# Substitutions in a minibinder against NosL

The target is the nitrous oxide reductase accessory protein NosL from Hydrogenimonas.

Target sequence: MRRLLSVLMVVALGLFAAQNQKVKEEVAFDPVYGLPIGKYPKFEADVILKDGRTIRFCCVKAMLDFYYRPWLFPEFKVSRDRKEIERMIVRDYLDGTKTEAEKAWYVYGSRVAGPHGDDLIPLGSKVRAELFVKRYGGSRIMDFKTVKQKGFGLIDFLDSP

Starting minibinder sequence: MEFLEILKKFKEDKELYELIEKDMKETVSNYPSESSYFKNIAEIFPEDIIPAFKEYLKELEKQ

The predicted pose of the binder on its target:
């Protein structure tokens, strides 16, 4: 009887730990703006590091803030040349399809607001970006090479709360 | 494309037709079916596309 009660207590503790881990994993906050990522699943952008870590951002603007200035986030240990980054993932706004950020197209100045105000809206192709602009407007369609070249000033001028 | 032929009956917008045609060629393989792709298009342009999408579904049911 005493041995059976000890086994039940160990099982209960394991279930409690698993439950607590699940709750903690469901509440993830963006490291740039402190917004709950799970509230805005359509806007999530992710940076995958070569060491297997994933950095989740609430939106493209947050991911780019980190991308342009990784030294401001020393906890992630990403150097100024970003050599530690393996992949970056954005979500096509029209259908939620995950797309490599370096292959995506970004609409500036549309009527669609992000979780933290005005944002760049990612699409999986230039044609998808043109469809988006026809529906939601936008003053510019940029590839990632152009986004990278423009630097922090690109997102600094976006309206934020 | 059968959907685009149906759409022309409801709206004259050559730019929209050309964009949808190009997008379908690049994107439809990411969808479970052609009809699920056009459902997404109808959600983007509801006033322009929903009547044509309903007719398209009727044509599929005849097959």
């Amino acid at each position: 009887m005493r041995r059976l009660l000890s086994v039940l207590m160990v099982v209960a503790l394991g279930l409690f730990a698993a439950q607590n881990q699940k709750v903690k994993e469901e509440v993830a906050f963006d490291p740039v703006y402190g917004l709950p990522i799970g509230k805005y699943p359509k806007f999530e952008a992710d940076v995958i590091l070569k060491d297997g870590r994933t950095i989740r951002f609430c939106c493209v603007k947050a991911m780019l803030d980190f991308y342009y200035r990784p030294w401001l986030f020393p906890e992630f240990k990403v150097s100024r040349d970003r050599k530690e980054i393996e992949r970056m993932i954005v979500r096509d706004y029209l259908d939620g399809t995950k797309t490599e950020a370096e292959k995506a197209w970004y609409v500036y100045g549309s009527r669609v607001a992000g979780p933290h105000g005005d944002d760049l809206i990612p699409l999986g192709s230039k044609v998808r970006a043109e469809l988006f602009v026809k529906r939601y407007g936008g003053s510019r369609i940029m590839d990632f090479k152009t986004v990278k070249q423009k630097g922090f000033g690109l997102i600094d001028f976006l309206d934020s709360p | 494309m059968e959907f685009l032929e149906i759409l022309k009956k409801f709206k004259e917008d050559k730019e929209l037709y050309e964009l949808i045609e190009k997008d379908m060629k690049e994107t439809v393989s990411n969808y479970p079916s052609e009809s699920s792709y056009f459902k997404n298009i109808a959600e983007i342009f509801p006033e322009d596309i929903i009547p044509a999408f309903k007719e398209y579904l009727k044509e599929l049911e005849k097959q």

None of these binders has been made or assayed; their structures and binding effects are all predictions.

## Lys22→Glu + Tyr37→Asn

With Lys22→Glu + Tyr37→Asn, computed binding goes down sharply from the starting binder, which remains the parent, the best design so far. In the parent, Lys22 rests against target Val127 and Tyr37 grazes target Arg128. The variant cannot be placed reliably on NosL, and either the charge reversal or the lost aromatic ring could be responsible.

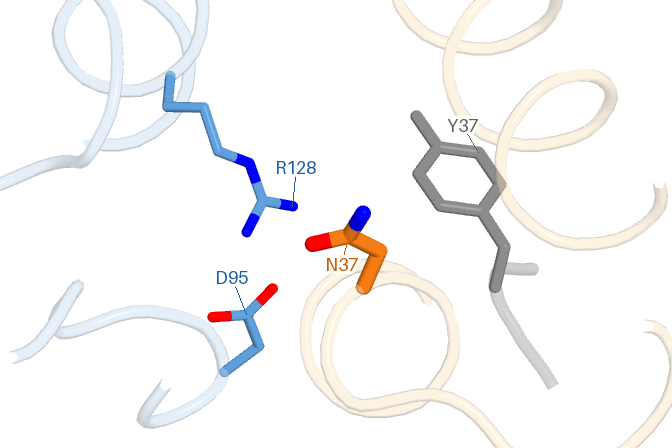
Tyr37→Asn is overlaid on the parent's pose, with the old side chain gray, the new one orange, and target Asp95 and Arg128 blue. These views use one predicted model apiece and draw its polar contacts as dashes; the text counts only contacts that most of the models share.

## Ile41→Lys + Ile44→Leu

Ile41→Lys + Ile44→Leu, both in binder helix 3, is predicted to diminish binding greatly. Ile41 lightly contacts target Arg128 and Leu131, while Ile44 lies against target Leu94 and Arg135 and hydrogen-bonds to the latter through its backbone. No dependable pose emerges. Lysine may be unwelcome near an arginine, and leucine's different branching may also spoil the fit.

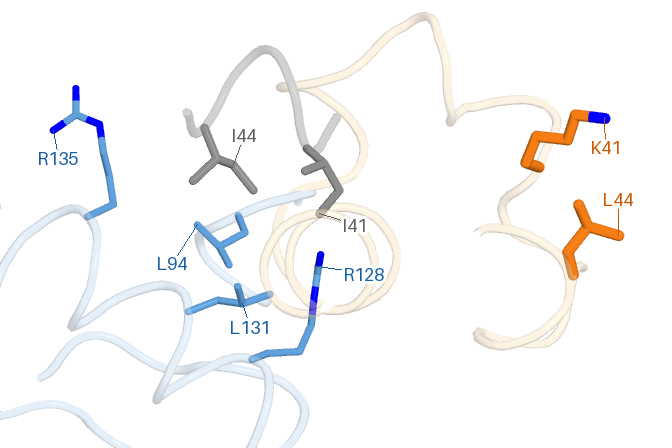
Ile41→Lys + Ile44→Leu is overlaid on the parent's pose beside target Leu94, Arg128, Leu131 and Arg135.

## Tyr37→Met

Tyr37→Met alone sends computed binding far down and leaves the binder's placement uncertain. The tyrosine's faint contact with target Arg128 does not explain so large a loss. Its bulky, rigid side chain may help support binder helix 3 in a way that flexible methionine cannot.

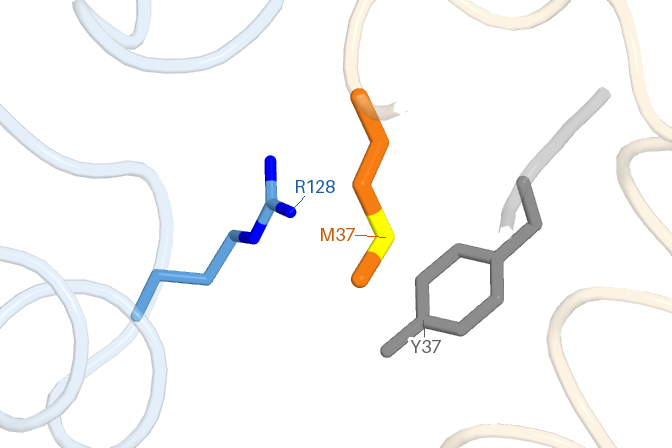
Tyr37→Met is superimposed on the parent's pose near target Arg128.

## Ile41→Val + Ile44→Asn

For Ile41→Val + Ile44→Asn, computed binding goes down. The smaller Val41 still brushes target Arg128 but no longer reaches Leu131. Asn44 keeps the contact with target Leu94 and the backbone hydrogen bond to Arg135, and adds hydrogen bonds to the target's Leu94 backbone and Tyr136. However, packing against Arg135 disappears, as does the hydrogen bond from binder Asn40 to target Arg128. The new polar contacts apparently fail to repay these losses.

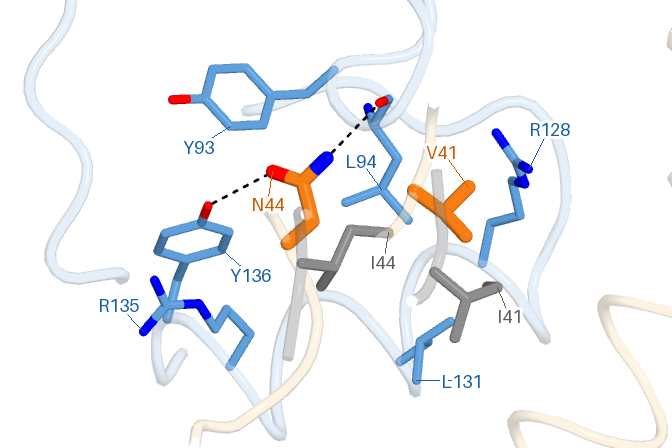
Ile41→Val + Ile44→Asn appears with target Tyr93, Leu94, Arg128, Leu131, Arg135 and Tyr136.

## Ser35→Leu + Ser36→Ala

Ser35→Leu + Ser36→Ala is predicted to boost binding, and this variant becomes the parent. Neither binder position touches NosL consistently before or after, so contacts do not explain the gain. Leucine and alanine both favor helices more than serine does, which suggests that helix 3, where both sit, may be steadier.

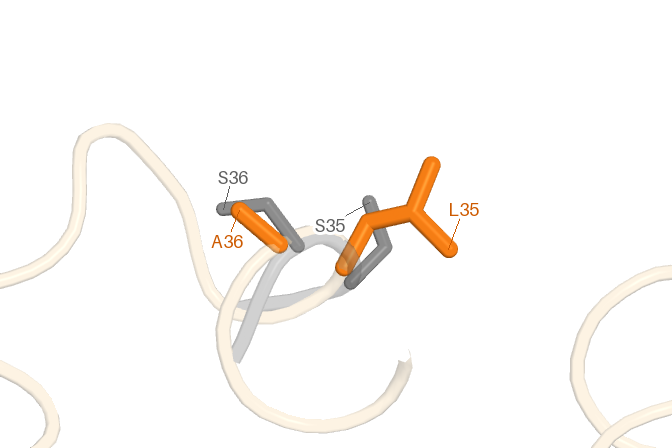
Ser35→Leu + Ser36→Ala is shown with no target residue close enough to draw.

## Glu15→Lys + Ile41→Arg

When the binder takes Glu15→Lys + Ile41→Arg, computed binding drops steeply. The parent's Glu15 forms a salt bridge with target Lys134, and Ile41 just reaches target Leu131. The variant has no trustworthy pose. Both substitutions add positive charge near a target helix bearing Arg128, Lys134 and Arg135, making repulsion a plausible cause.

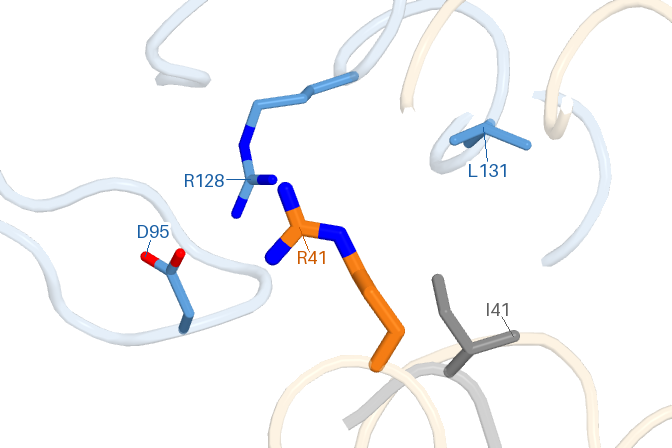
Ile41→Arg is shown with target Asp95, Arg128 and Leu131.

## Lys9→Glu + Lys39→Ile

With Lys9→Glu + Lys39→Ile, computed binding goes up, and both substitutions pass into the parent. These positions, in binder helices 1 and 3, make no lasting target contact in either design. The pair makes the binder more negative, which might suit the basic site, but an effect on the binder's own fold is also possible.

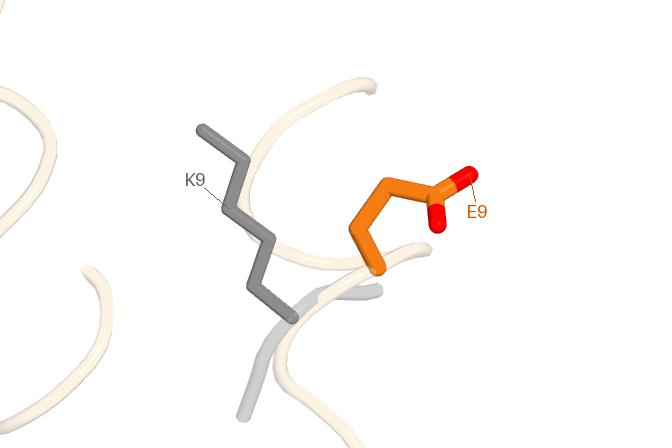
Lys9→Glu appears without target residues, none being near enough to draw.

## Leu19→Ala

Leu19→Ala is predicted to diminish binding severely. From binder helix 2, leucine presses against target Glu130 and Leu131, whereas alanine only skims Val127 and Leu131. The pose shifts, and binder Tyr31 loses its packing against target Asp95. Leucine's nonpolar bulk therefore seems to help seat the whole binder.

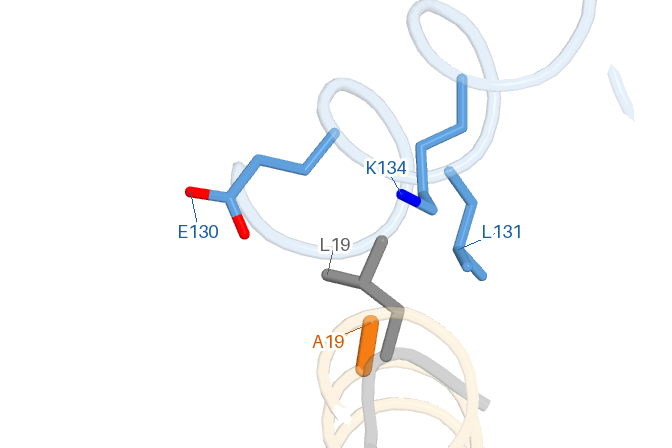
Leu19→Ala is drawn beside target Glu130, Leu131 and Lys134.

## Asp13→Glu + Tyr31→Phe

Asp13→Glu + Tyr31→Phe brings a large fall in computed binding, with no reliable placement. Both sit in binder loops: Asp13 forms a salt bridge with target Lys134, and Tyr31 leans on target Asp95 and hydrogen-bonds to it. Glutamate keeps the charge but changes its reach, while phenylalanine keeps the ring but lacks the hydroxyl. Either small difference could matter.

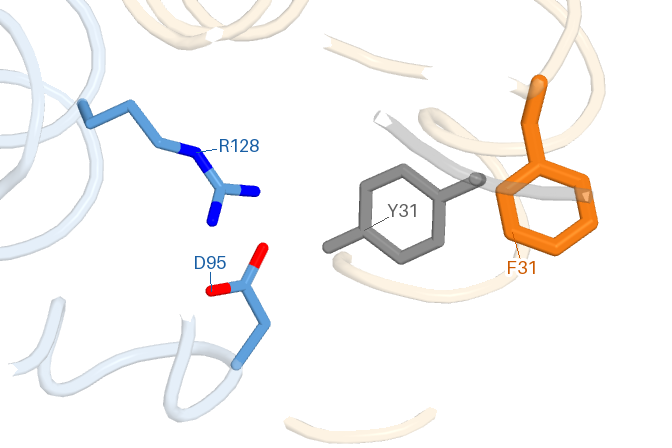
Tyr31→Phe is overlaid on the parent's pose near target Asp95 and Arg128.

## Ile44→Glu + Phe45→His

After Ile44→Glu + Phe45→His, computed binding goes down heavily. In the parent, Ile44 covers target Leu94 and Arg135, and the loop residue Phe45 nestles against target Leu131, Lys134 and Arg135. The variant's pose is uncertain. Lysine and arginine have long hydrocarbon stems, so this patch probably favors nonpolar partners despite its positive charge.

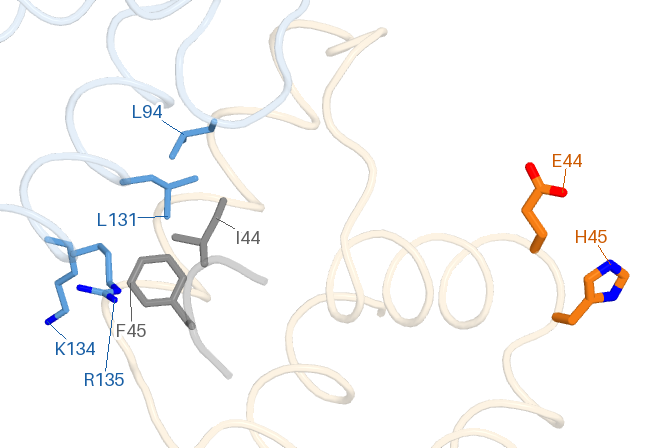
Ile44→Glu + Phe45→His is laid onto the parent's pose with target Leu94, Leu131, Lys134 and Arg135.

## Tyr31→Asn + Tyr37→Phe

Together, Tyr31→Asn + Tyr37→Phe are predicted to diminish binding greatly, and no convincing complex results. Asparagine may be too short to reproduce the packing and hydrogen bond of binder Tyr31 with target Asp95. Position 37, which grazes target Arg128 in the parent, loses only a hydroxyl, but its share of the effect cannot be separated.

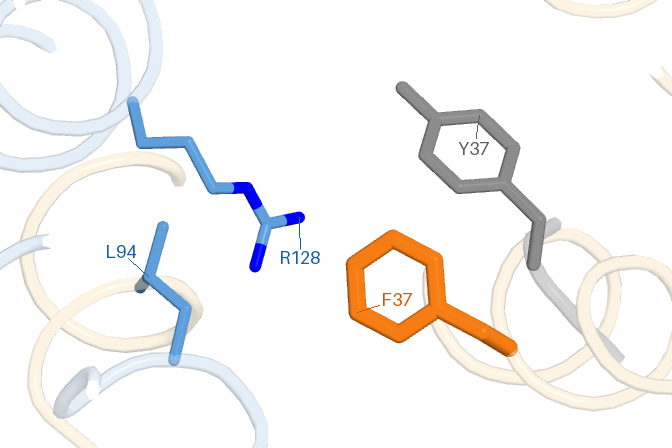
Tyr37→Phe is superimposed on the parent's pose beside target Leu94 and Arg128.

## Asp13→Glu + Leu16→Ile

Asp13→Glu + Leu16→Ile takes computed binding far below the parent's. Both original residues engage target Lys134, Asp13 by a salt bridge and Leu16 by packing. Glu13 has no persistent target contact and Ile16 only brushes the lysine, although binder Glu15 and Leu19 now settle against it. Preserving charge and hydrophobicity seems insufficient here when length and branching change.

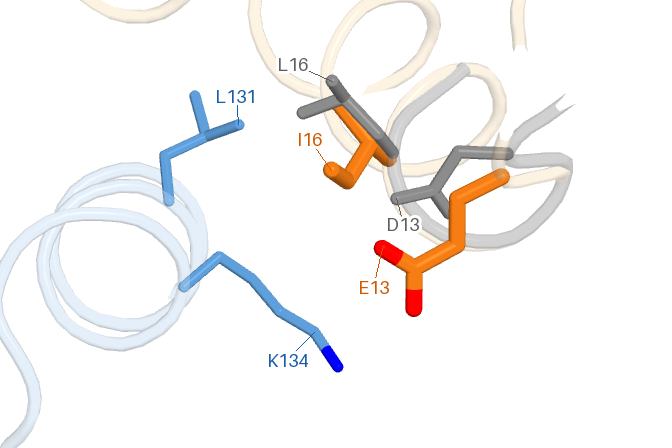
Asp13→Glu + Leu16→Ile is shown with target Leu131 and Lys134.

## Leu19→Lys

With Leu19→Lys, computed binding goes down sharply and the binder finds no dependable position. Lysine could in principle pair with target Glu130, but the parent's leucine also rests on target Leu131. As with alanine, the likely problem is the loss of a well-fitting nonpolar side chain.

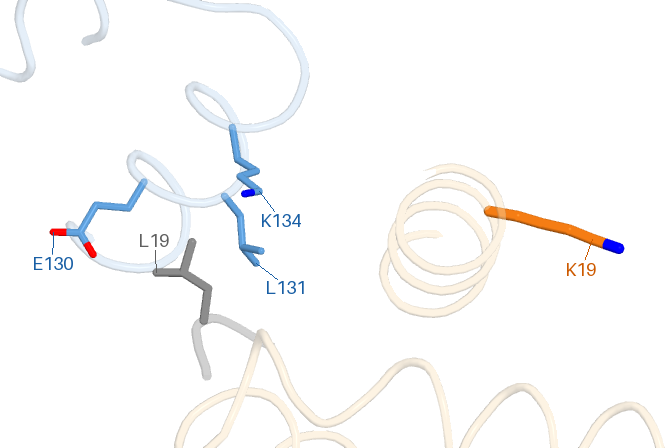
Leu19→Lys is overlaid on the parent's pose with target Glu130, Leu131 and Lys134.

## Tyr31→Leu + Asn40→Lys

Tyr31→Leu + Asn40→Lys is predicted to diminish binding by a wide margin, leaving the pose unresolved. Binder Asn40, in helix 3, links two parts of the site by hydrogen-bonding to the target's Leu94 backbone and to Arg128. Lysine would put a positive charge beside that arginine, while Leu31 cannot supply tyrosine's hydrogen bond to target Asp95.

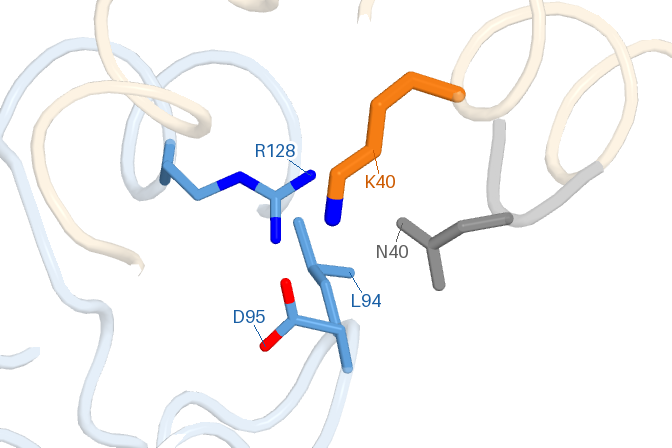
Asn40→Lys is laid onto the parent's pose near target Leu94, Asp95 and Arg128.

## Asn40→Phe

On its own, Asn40→Phe drives computed binding far down, again without a reliable pose. Asparagine's compact amide can both donate and accept hydrogen bonds, which suits the target's Leu94 backbone and Arg128. Neither phenylalanine nor the earlier lysine can do both, and their greater size may also crowd the site.

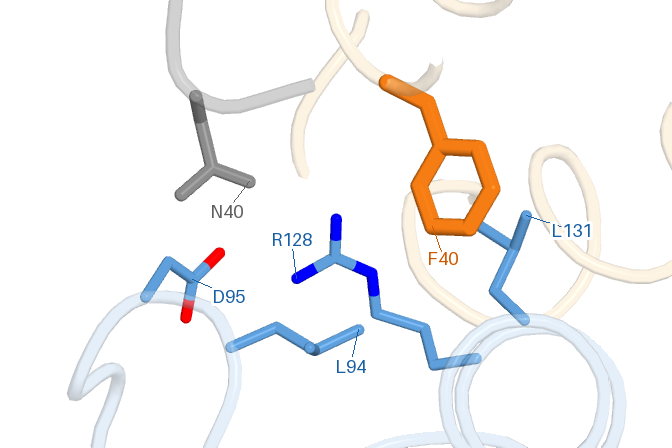
Asn40→Phe is overlaid on the parent's pose among target Leu94, Asp95, Arg128 and Leu131.

## Leu16→Ile + Phe45→Gln

For Leu16→Ile + Phe45→Gln, computed binding goes down steeply, and it is unclear where the variant would sit. In the parent, Leu16 and Phe45 both lie against target Lys134, and the phenylalanine also covers target Leu131 and Arg135. Polar glutamine probably cannot replace that broad aromatic surface. Isoleucine at position 16 has now appeared in two poor variants, but never alone, so its own cost is unknown.

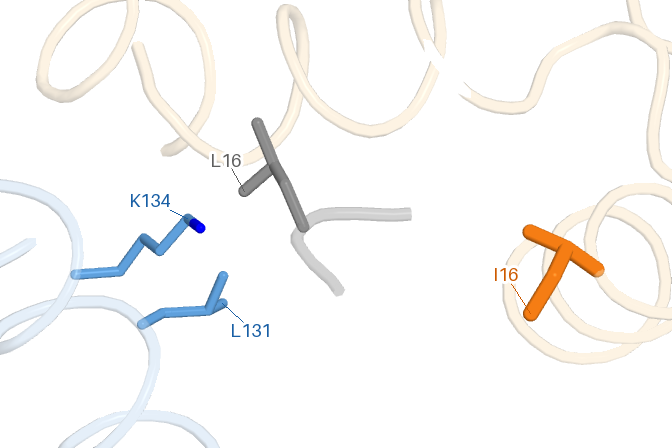
Leu16→Ile is superimposed on the parent's pose beside target Leu131 and Lys134.

## Glu26→Asp

Glu26→Asp leaves computed binding essentially unchanged, so the parent is retained. Glu26, in binder helix 2, lies against target Val127, while the shorter aspartate makes no consistent contact. That bit of packing appears dispensable.

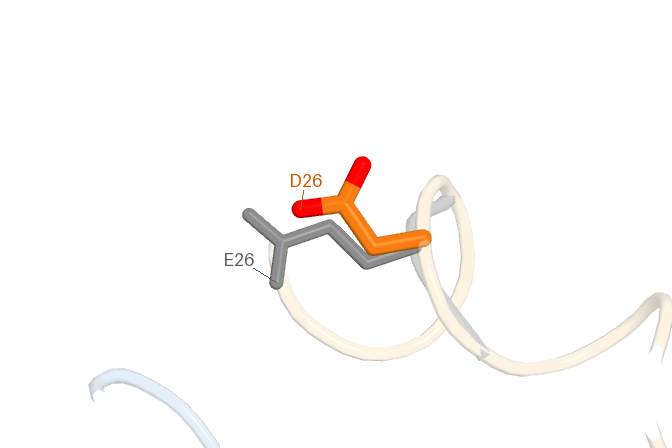
Glu26→Asp is shown with the parent laid onto the variant's pose and no target residue near enough to draw.

## Lys11→Leu

Lys11→Leu is predicted to boost binding, and the substitution joins the parent. This binder loop position has no regular contact with NosL as either lysine or leucine, so the interface offers no direct explanation. Leucine might steady the loop near binder Asp13, or shedding another positive charge might suit the basic site.

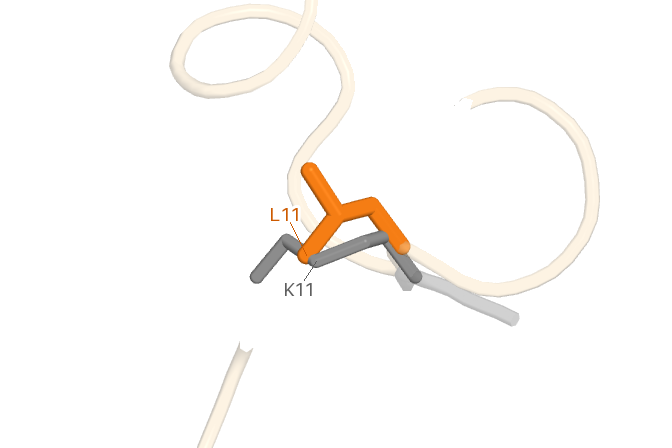
Lys11→Leu appears with no target residue close enough to include.

## Leu19→Ser

With Leu19→Ser, computed binding goes down, and the parent keeps its leucine. Packing against target Glu130 and Leu131 gives way to glancing contacts with Leu131 and Lys134. Binder Lys22 gains a salt bridge to target Glu130, which apparently does not make up the difference. Alanine, lysine and serine all fall short here, suggesting that the position needs both bulk and nonpolar character.

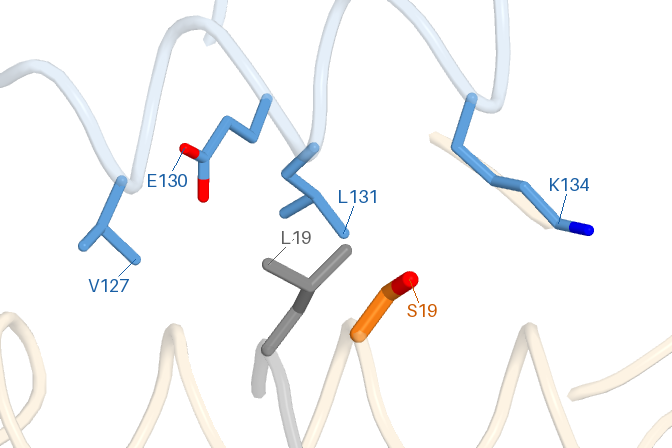
Leu19→Ser is drawn with target Val127, Glu130, Leu131 and Lys134.

## The final design

The best design overall carries Lys9→Glu + Lys11→Leu + Ser35→Leu + Ser36→Ala + Lys39→Ile. Its computed binding is far above that of the starting binder, and its interface is predicted with confidence.

Final minibinder sequence: MEFLEILKEFLEDKELYELIEKDMKETVSNYPSELAYFINIAEIFPEDIIPAFKEYLKELEKQ

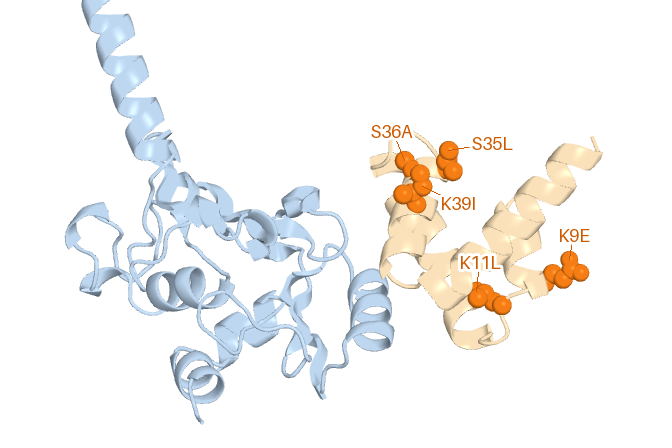
The whole final complex shows the target in pale blue and the binder in pale orange, with side chains that differ from the start as orange spheres.

## What NosL wants from a binder

The predictions favor nonpolar side chains against target Leu94 and Leu131 and along Lys134 and Arg135. Binder Leu16, Leu19, Ile44 and Phe45 supply them, with the clearest evidence for Leu19, the only one of these changed on its own. Around them, acidic residues meet the target's charges: binder Asp13 and Glu15 pair with Lys134, and binder Asp23, which is never varied, pairs with Arg128. A compact amide at binder position 40 links the target's Leu94 backbone to Arg128, and a tyrosine at position 31 reaches target Asp95. Binder Tyr37 also seems worth keeping despite its faint contact.

The predictions disfavor variants that add positive charge at the interface or make its nonpolar residues smaller or more polar, and even conservative substitutions near target Lys134 can be costly in combination. Every computed gain comes from positions without lasting target contact. The favored approach is therefore to keep the contacting residues and adjust the rest of the binder, here by replacing lysines and by trading helix serines for better helix formers.